The target is an HTH marR-type domain-containing protein from an unclassified Sphingomonas.

Target sequence: MAAVVTGENQRGRTSGDLIERARSAMSVRLAQRRIFPSAVFRESCWDIMLLCFASQLEGHPLCIKQIRNHLDESHTALLRRVDELEQAGMVRRDRDESDGRRTMVQLTPAGVAAMTRFFELHAEIAAR

Starting binder sequence: SDEEIKRMNLEELLIEILRAQDELAQSNGGKDDEKKHRLLGKLPMEFFKKAAEEHEEEQAKEAQ

Backbone model:
């Protein structure tokens, strides 16, 4: 019954590693936004993908209002960036199952793959 | 430029994203910051698109 412990170790280690790296990257971005509050330092599409990736890995998808509050973005600016990401196939919008007036944002499989690839490449470069 | 960004591979895009972020963190603001901010608005989107294309290609190969 313990024949495929390797699979669990890889999945558990990989998921925990990705969560930690995503949280670390998000923490740095939030600190940068707080230190440099000018509009010049805001990278909304990147920040949206990173926030959604980290939250989704933890099993806590976010709604538009939650994303807006985390990033301190206007409603209009956030919706524009979410639309851009959706058109690129990175995210999708769904109605909240528990509250039909809320719009949830989740990374598509392609969006998850892109963020995973980013952190894989980042780790490779850091190891050099 | 947009054409230069589209020609970059995933490693080049990641390195430029990190470089631009690092340079913005060291800067006091100005014209160069504005240019780097515009790059940081474009570089991540191109990275996402190419990574997704790579993923789709890998999925297609495994299906064959």
């Amino acid at each position: 019954m313990a024949a495929v412990v390797t699979g669990e170790n890889q999945r558990g280690r990989t998921s925990g590693d990705l969560i930690e790296r995503a949280r670390s990257a998000m923490s740095v971005r939030l600190a940068q936004r707080r230190i440099f509050p000018s509009a010049v330092f805001r990278e909304s599409c990147w920040d949206i993908m990173l926030l959604c990736f980290a939250s989704q890995l933890e099993g806590h998808p976010l709604c538009i209002k939650q994303i807006r509050n985390h990033l301190d973005e206007s409603h209009t600016a956030l919706l524009r960036r979410v639309d851009e990401l959706e058109q690129a196939g990175m995210v999708r919008r769904d109605r909240d199952e528990s509250d039909g007036r809320r719009t949830m944002v989740q990374l598509t499989p392609a969006g998850v793959a892109a963020m995973t690839r980013f952190f894989e490449l980042h780790a490779e470069i850091a190891a050099r | 430029s947009d054409e230069e960004i589209k020609r970059m591979n995933l490693e080049e895009l990641l390195i430029e994203i990190l470089r631009a972020q690092d340079e913005l963190a060291q800067s006091n603001g100005g014209k160069d910051d504005e240019k780097k901010h515009r790059l940081l608005g474009k570089l991540p989107m191109e990275f996402f698109k190419k990574a997704a294309e790579e993923h789709e290609e890998e999925q297609a190969k495994e299906a064959q």

All structures and binding effects described here came from computation, and none was measured.

## Design 1: L18K

The starting binder served as the first template, the best design so far and the one on which changes were made. Its L18, in helix 2, lay against the target's H122. With L18K, the binder was far less likely to bind, by the model, and the change was dropped. No reliable bound arrangement emerged. Lysine probably brought a charge, costly to shield from water, into a place suited to a nonpolar side chain.

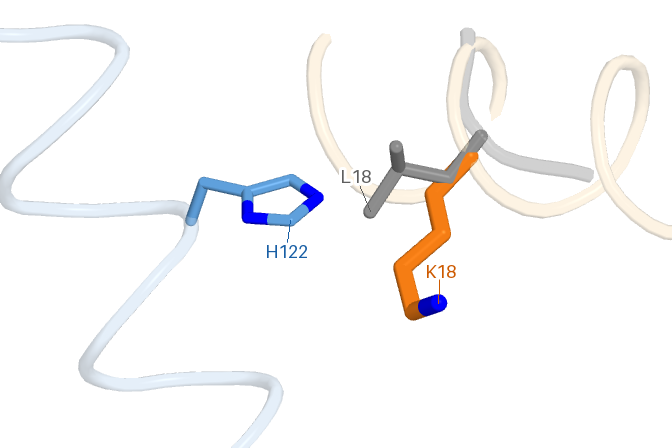
L18K beside the target's H122, with the old side chain in gray, the new one in orange and target residues in blue. Here and below, any dashes link polar atoms that lie close in one sampled model; the description keeps to bonds found in a majority of the models.

## Design 2: I15W/L40Y/E54R

In the template, I15 of helix 2 touched the target's I125. In helix 3, L40 had no regular partner, while E54 formed a salt bridge with the target's R117. I15W/L40Y/E54R gave a large predicted loss and was set aside. The model could not place this binder with confidence. Arginine may have repelled R117, or the aromatic rings may have been too bulky, but the effects could not be separated.

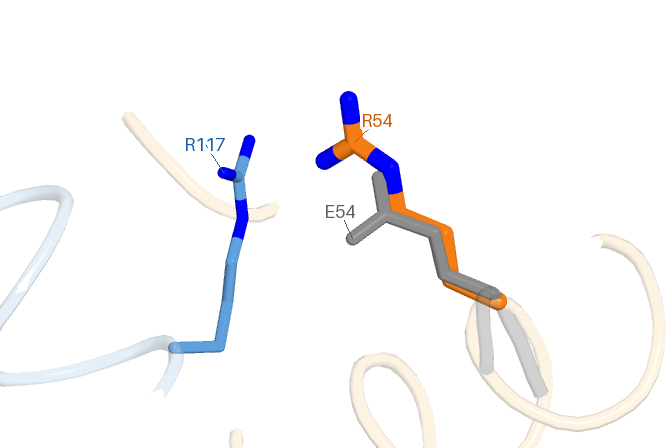
E54R and the target's R117.

## Design 3: L18W

L18W put a large aromatic ring in place of the leucine that rested on the target's H122. The design was predicted to bind more weakly, so leucine stayed. The tryptophan touched both H122 and I125 of the target, while the binder's L10 shifted from target L121 to R117. The extra bulk may have nudged helix 2 out of its preferred seat.

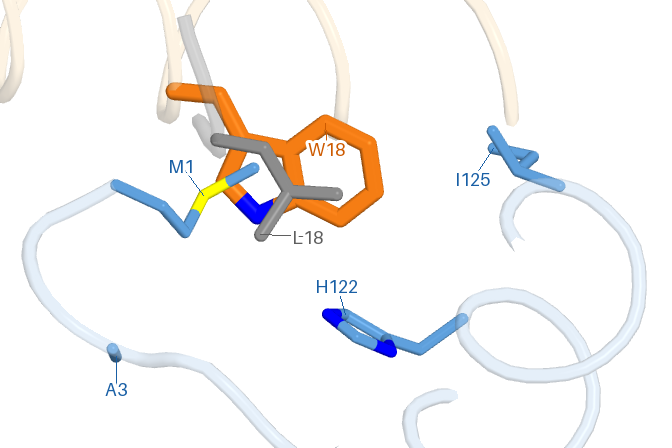
L18W with the target's H122, I125, M1 and A3.

## Design 4: S27M

The binder's S27, in a loop, only grazed the target's F36. S27M was predicted to destabilize the complex and was not kept. Methionine found no lasting partner, and the binder's L10 lost its contact with target L121. The contacts offered no clear explanation, though a small polar residue may simply have suited the loop better.

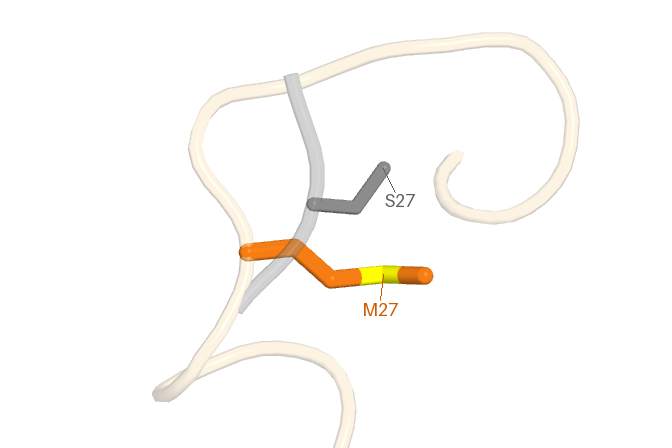
S27M, with no target residue close enough to be drawn.

## Design 5: H55W

H55, in the binder's helix 3, leaned on the target's A113. H55W brought a predicted gain, and this design became the template. The tryptophan kept the contact with A113 and extended over the target's P109 and A110. Proline and alanines make a shallow nonpolar surface, which the broad indole ring probably covered more fully than histidine could.

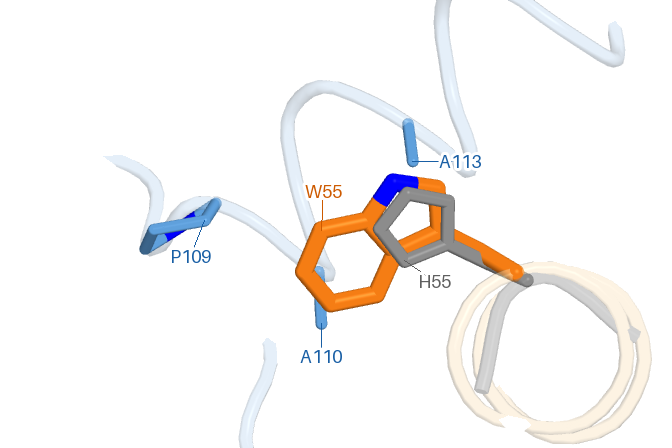
H55W with the target's P109, A110 and A113.

## Design 6: E54Q

E54Q removed the charge from the helix 3 glutamate that paired with the target's R117. Predicted binding was essentially unchanged, and the template kept E54. Glutamine made no persistent contact, while the binder's E11 picked up one with target I125. The salt bridge apparently contributed little on balance, as often happens when water competes for both charges.

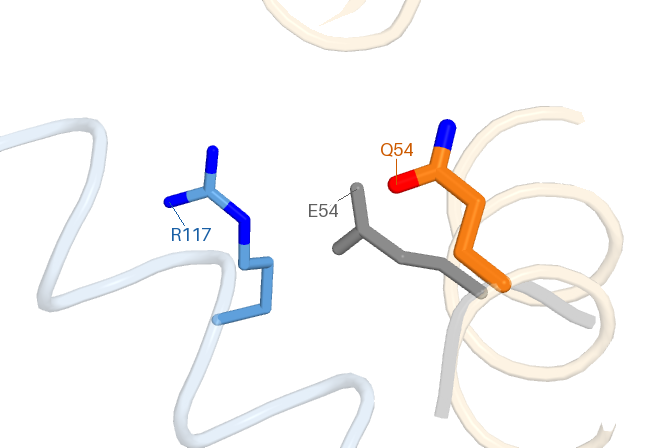
E54Q and the target's R117.

## Design 7: E11F

The binder's E11, in helix 2, formed a salt bridge with the target's R128. After E11F, the design was predicted to bind far worse and was discarded. It had no well-defined position on the target. This charge pair may have mattered more than the one at position 54, although a poor fit of the rigid phenyl ring could also have caused the loss.

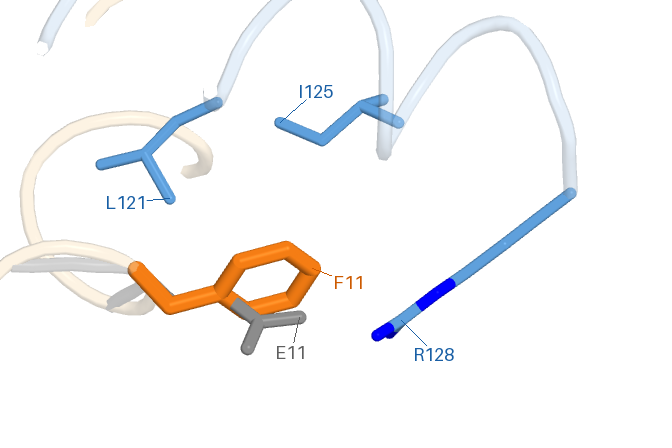
E11F with the target's L121, I125 and R128.

## Design 8: P44H

P44 sat within the binder's helix 3, against the target's W46. P44H was predicted to stabilize the complex and was carried forward in a new template. Histidine retained the W46 contact and formed a hydrogen bond with target E43. Elsewhere, binder L14 reached target I125, while binder Q21 lost its hydrogen bond to E43 and binder M45 left target E84. An aromatic ring may have suited W46, and replacing proline, which lacks a backbone NH, may have steadied the helix.

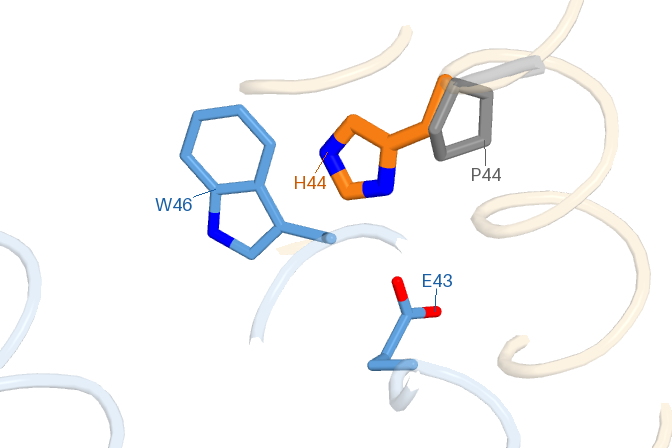
P44H with the target's E43 and W46.

## Design 9: R38E/W55Y/E57R

R38E/W55Y/E57R altered helix 3, where R38 and E57 had no regular contact with the target and W55 covered its P109, A110 and A113. The model showed neither a clear gain nor a clear loss, so the template stood. Tyrosine covered the same patch and the reversed charges found no partners, while binder A51 lost touch with target R117. Another broad aromatic ring seemed able to do the work of tryptophan, though it was tested only in this combination.

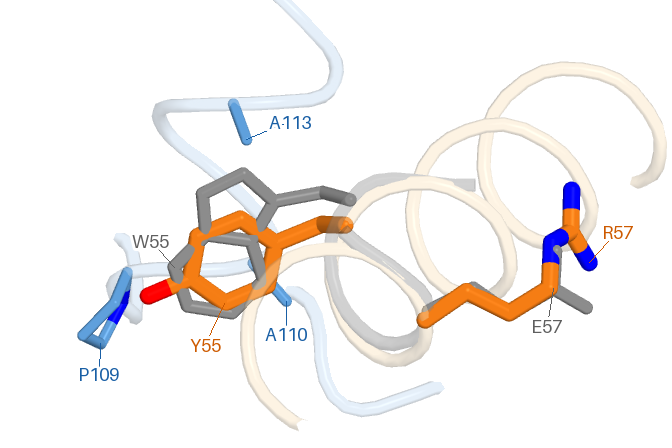
W55Y and E57R with the target's P109, A110 and A113.

## Design 10: I17T/A25I/F47V

In the binder's helix 2, I17 brushed the target's F118 and A25 had no consistent contact. F47, in helix 3, pressed against target F118 and L121. I17T/A25I/F47V was predicted to bind much more weakly and was abandoned.

Neither T17 nor V47 held a contact with the target, and I25 only skimmed its Q32. Binder L14 also lost target H122, while binder H37 gained target E43. Valine was probably too short to fill the space left by phenylalanine, but the polar threonine or the larger residue at 25 could have shared the blame.

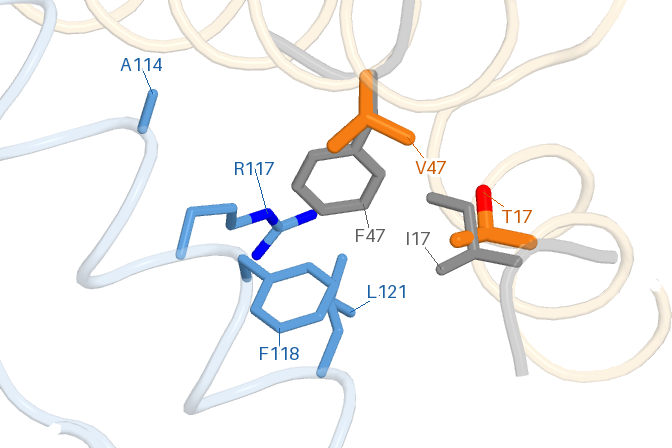
F47V and I17T with the target's A114, R117, F118 and L121.

## Design 11: I17V/A51R/E54Q

I17V/A51R/E54Q replaced the binder's I17, in slight contact with target F118, along with A51, which nestled against target A114 and R117, and E54, the charge partner of R117. The result was a large predicted loss, and the template was retained.

V17 still grazed F118, R51 touched target A113, A114 and R117, and Q54 had no partner. Binder F47 gained a contact with R117 as L10 lost one, and the H44 hydrogen bond disappeared. Because E54Q alone had been neutral on an earlier template and I17V was conservative, A51R was the main suspect. It put a long, positive side chain into a close fit beside R117, just as the neighboring negative charge was removed.

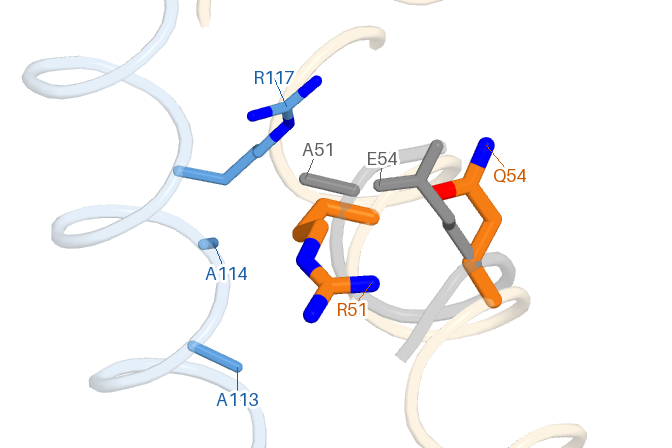
A51R and E54Q with the target's A113, A114 and R117.

## Design 12: R38D

R38D reversed the charge of a helix 3 residue that had no stable contact with the target. The design was about as likely to bind as the template, by the model, and did not replace it. Aspartate also went unpaired. Binder H37 gained a hydrogen bond to the backbone of target R42, while binder L40 lost its contact with target E43 and H44 its hydrogen bond there. That bond was therefore probably not the main benefit of H44.

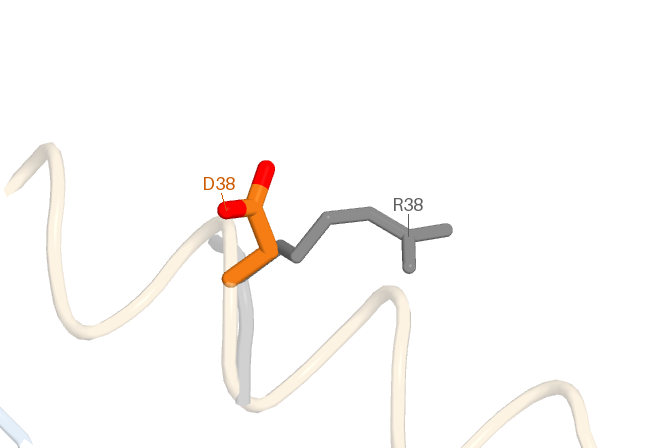
R38D, with no target residue near enough to be shown.

## Design 13: A25G

A25G removed the methyl group from a helix 2 alanine that made no sustained contact with the target. Predicted binding stayed level, and alanine was kept. Glycine made no contact either. Although it usually weakens a helix, any such cost seemed small at this peripheral position.

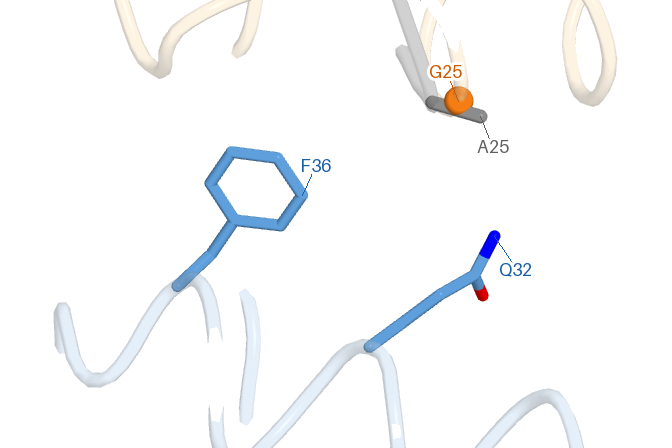
A25G with the target's Q32 and F36.

## Design 14: E56R

The binder's E56, next to W55 in helix 3, had no regular partner on the target. E56R made no appreciable difference to predicted binding and was not adopted. Arginine just reached target A110. Binder H37 gained target E43, M45 traded target L85 for E84, and H44 again lost its hydrogen bond. A glancing touch at the rim probably buried too little surface to matter.

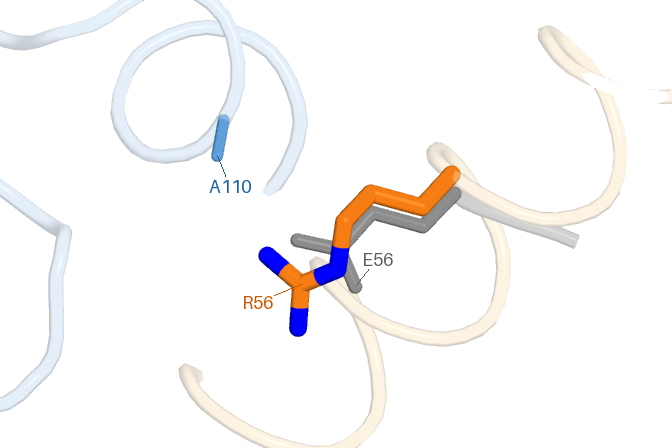
E56R and the target's A110.

## Design 15: E34D

E34D shortened an acidic side chain early in the binder's helix 3, where glutamate had no dependable contact with the target. The complex was predicted to be about as stable as before, and the template was left alone. Aspartate was likewise unpaired, which suggested that side-chain length mattered little here.

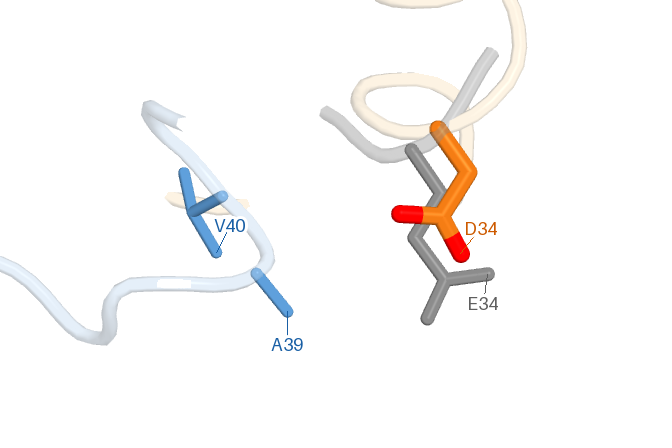
E34D with the target's A39 and V40.

## Design 16: R38D/F48M/E56R

R38D/F48M/E56R combined changes along the binder's helix 3. R38 and E56 lacked steady partners, whereas F48 sat among the target's W46, M49, M90 and M115. This design was predicted to bind more tightly and became the template.

M48 kept W46, M49 and M90 and exchanged M115 for A114. D38 lay against target R42, and R56 lightly touched target A88, G89 and A110. Binder F47 gained target R117, while H37 lost target F41, M45 lost target L85 and H44 lost its hydrogen bond. Flexible methionine may have fitted the hydrophobic pocket better than a rigid ring. R38D and E56R had each been neutral alone, which pointed toward F48M, but it was never isolated and the changes may have cooperated.

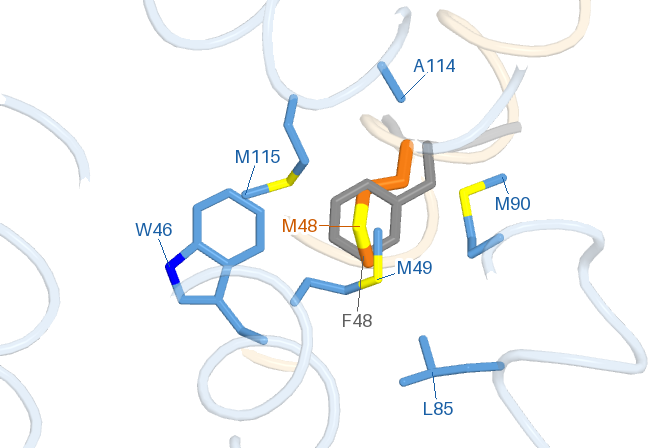
F48M with the target's W46, M49, L85, M90, A114 and M115.

## What the target asks of a binder

The best design overall was design 16, carrying R38D/P44H/F48M/H55W/E56R. It was predicted to bind far better than the starting binder, with a confidently modelled interface.

Final binder sequence: SDEEIKRMNLEELLIEILRAQDELAQSNGGKDDEKKHDLLGKLHMEFMKKAAEEWREEQAKEAQ

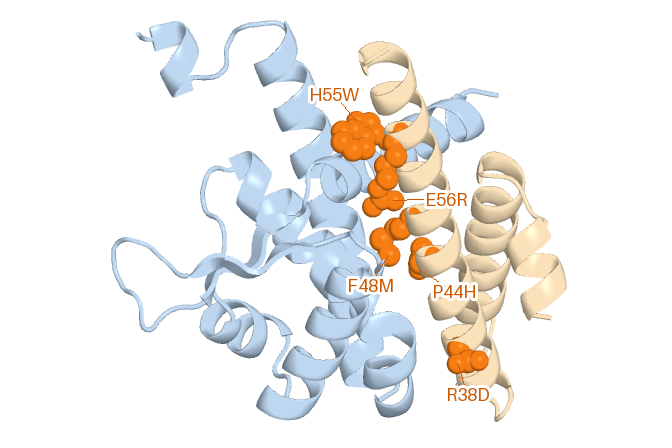
The whole final complex, with the target in pale blue, the binder in pale orange and side chains that differ from the start as orange spheres.

The predictions favored a largely nonpolar interface carried by two binder helices. In helix 2, L14 and L18 met the target surface formed by F118, L121, H122 and I125, with leucine preferred to lysine or tryptophan at 18. E11, paired with target R128, fared much better than phenylalanine.

In helix 3, the predictions favored histidine at 44 against target W46 and a broad aromatic ring at 55 over target P109, A110 and A113. Combined changes suggested, less firmly, a large hydrophobe at 47 against target F118 and L121, methionine at 48 in the pocket lined by target W46, M49 and M90, and a small residue at 51 against target A114.

The salt bridge from binder E54 appeared dispensable, and the single changes at binder positions 25, 34, 38 and 56 had little predicted effect. The predictions argued against methionine at loop position 27, extra bulk or charge at 18 and, tentatively, arginine at 51 or 54 facing the target's R117.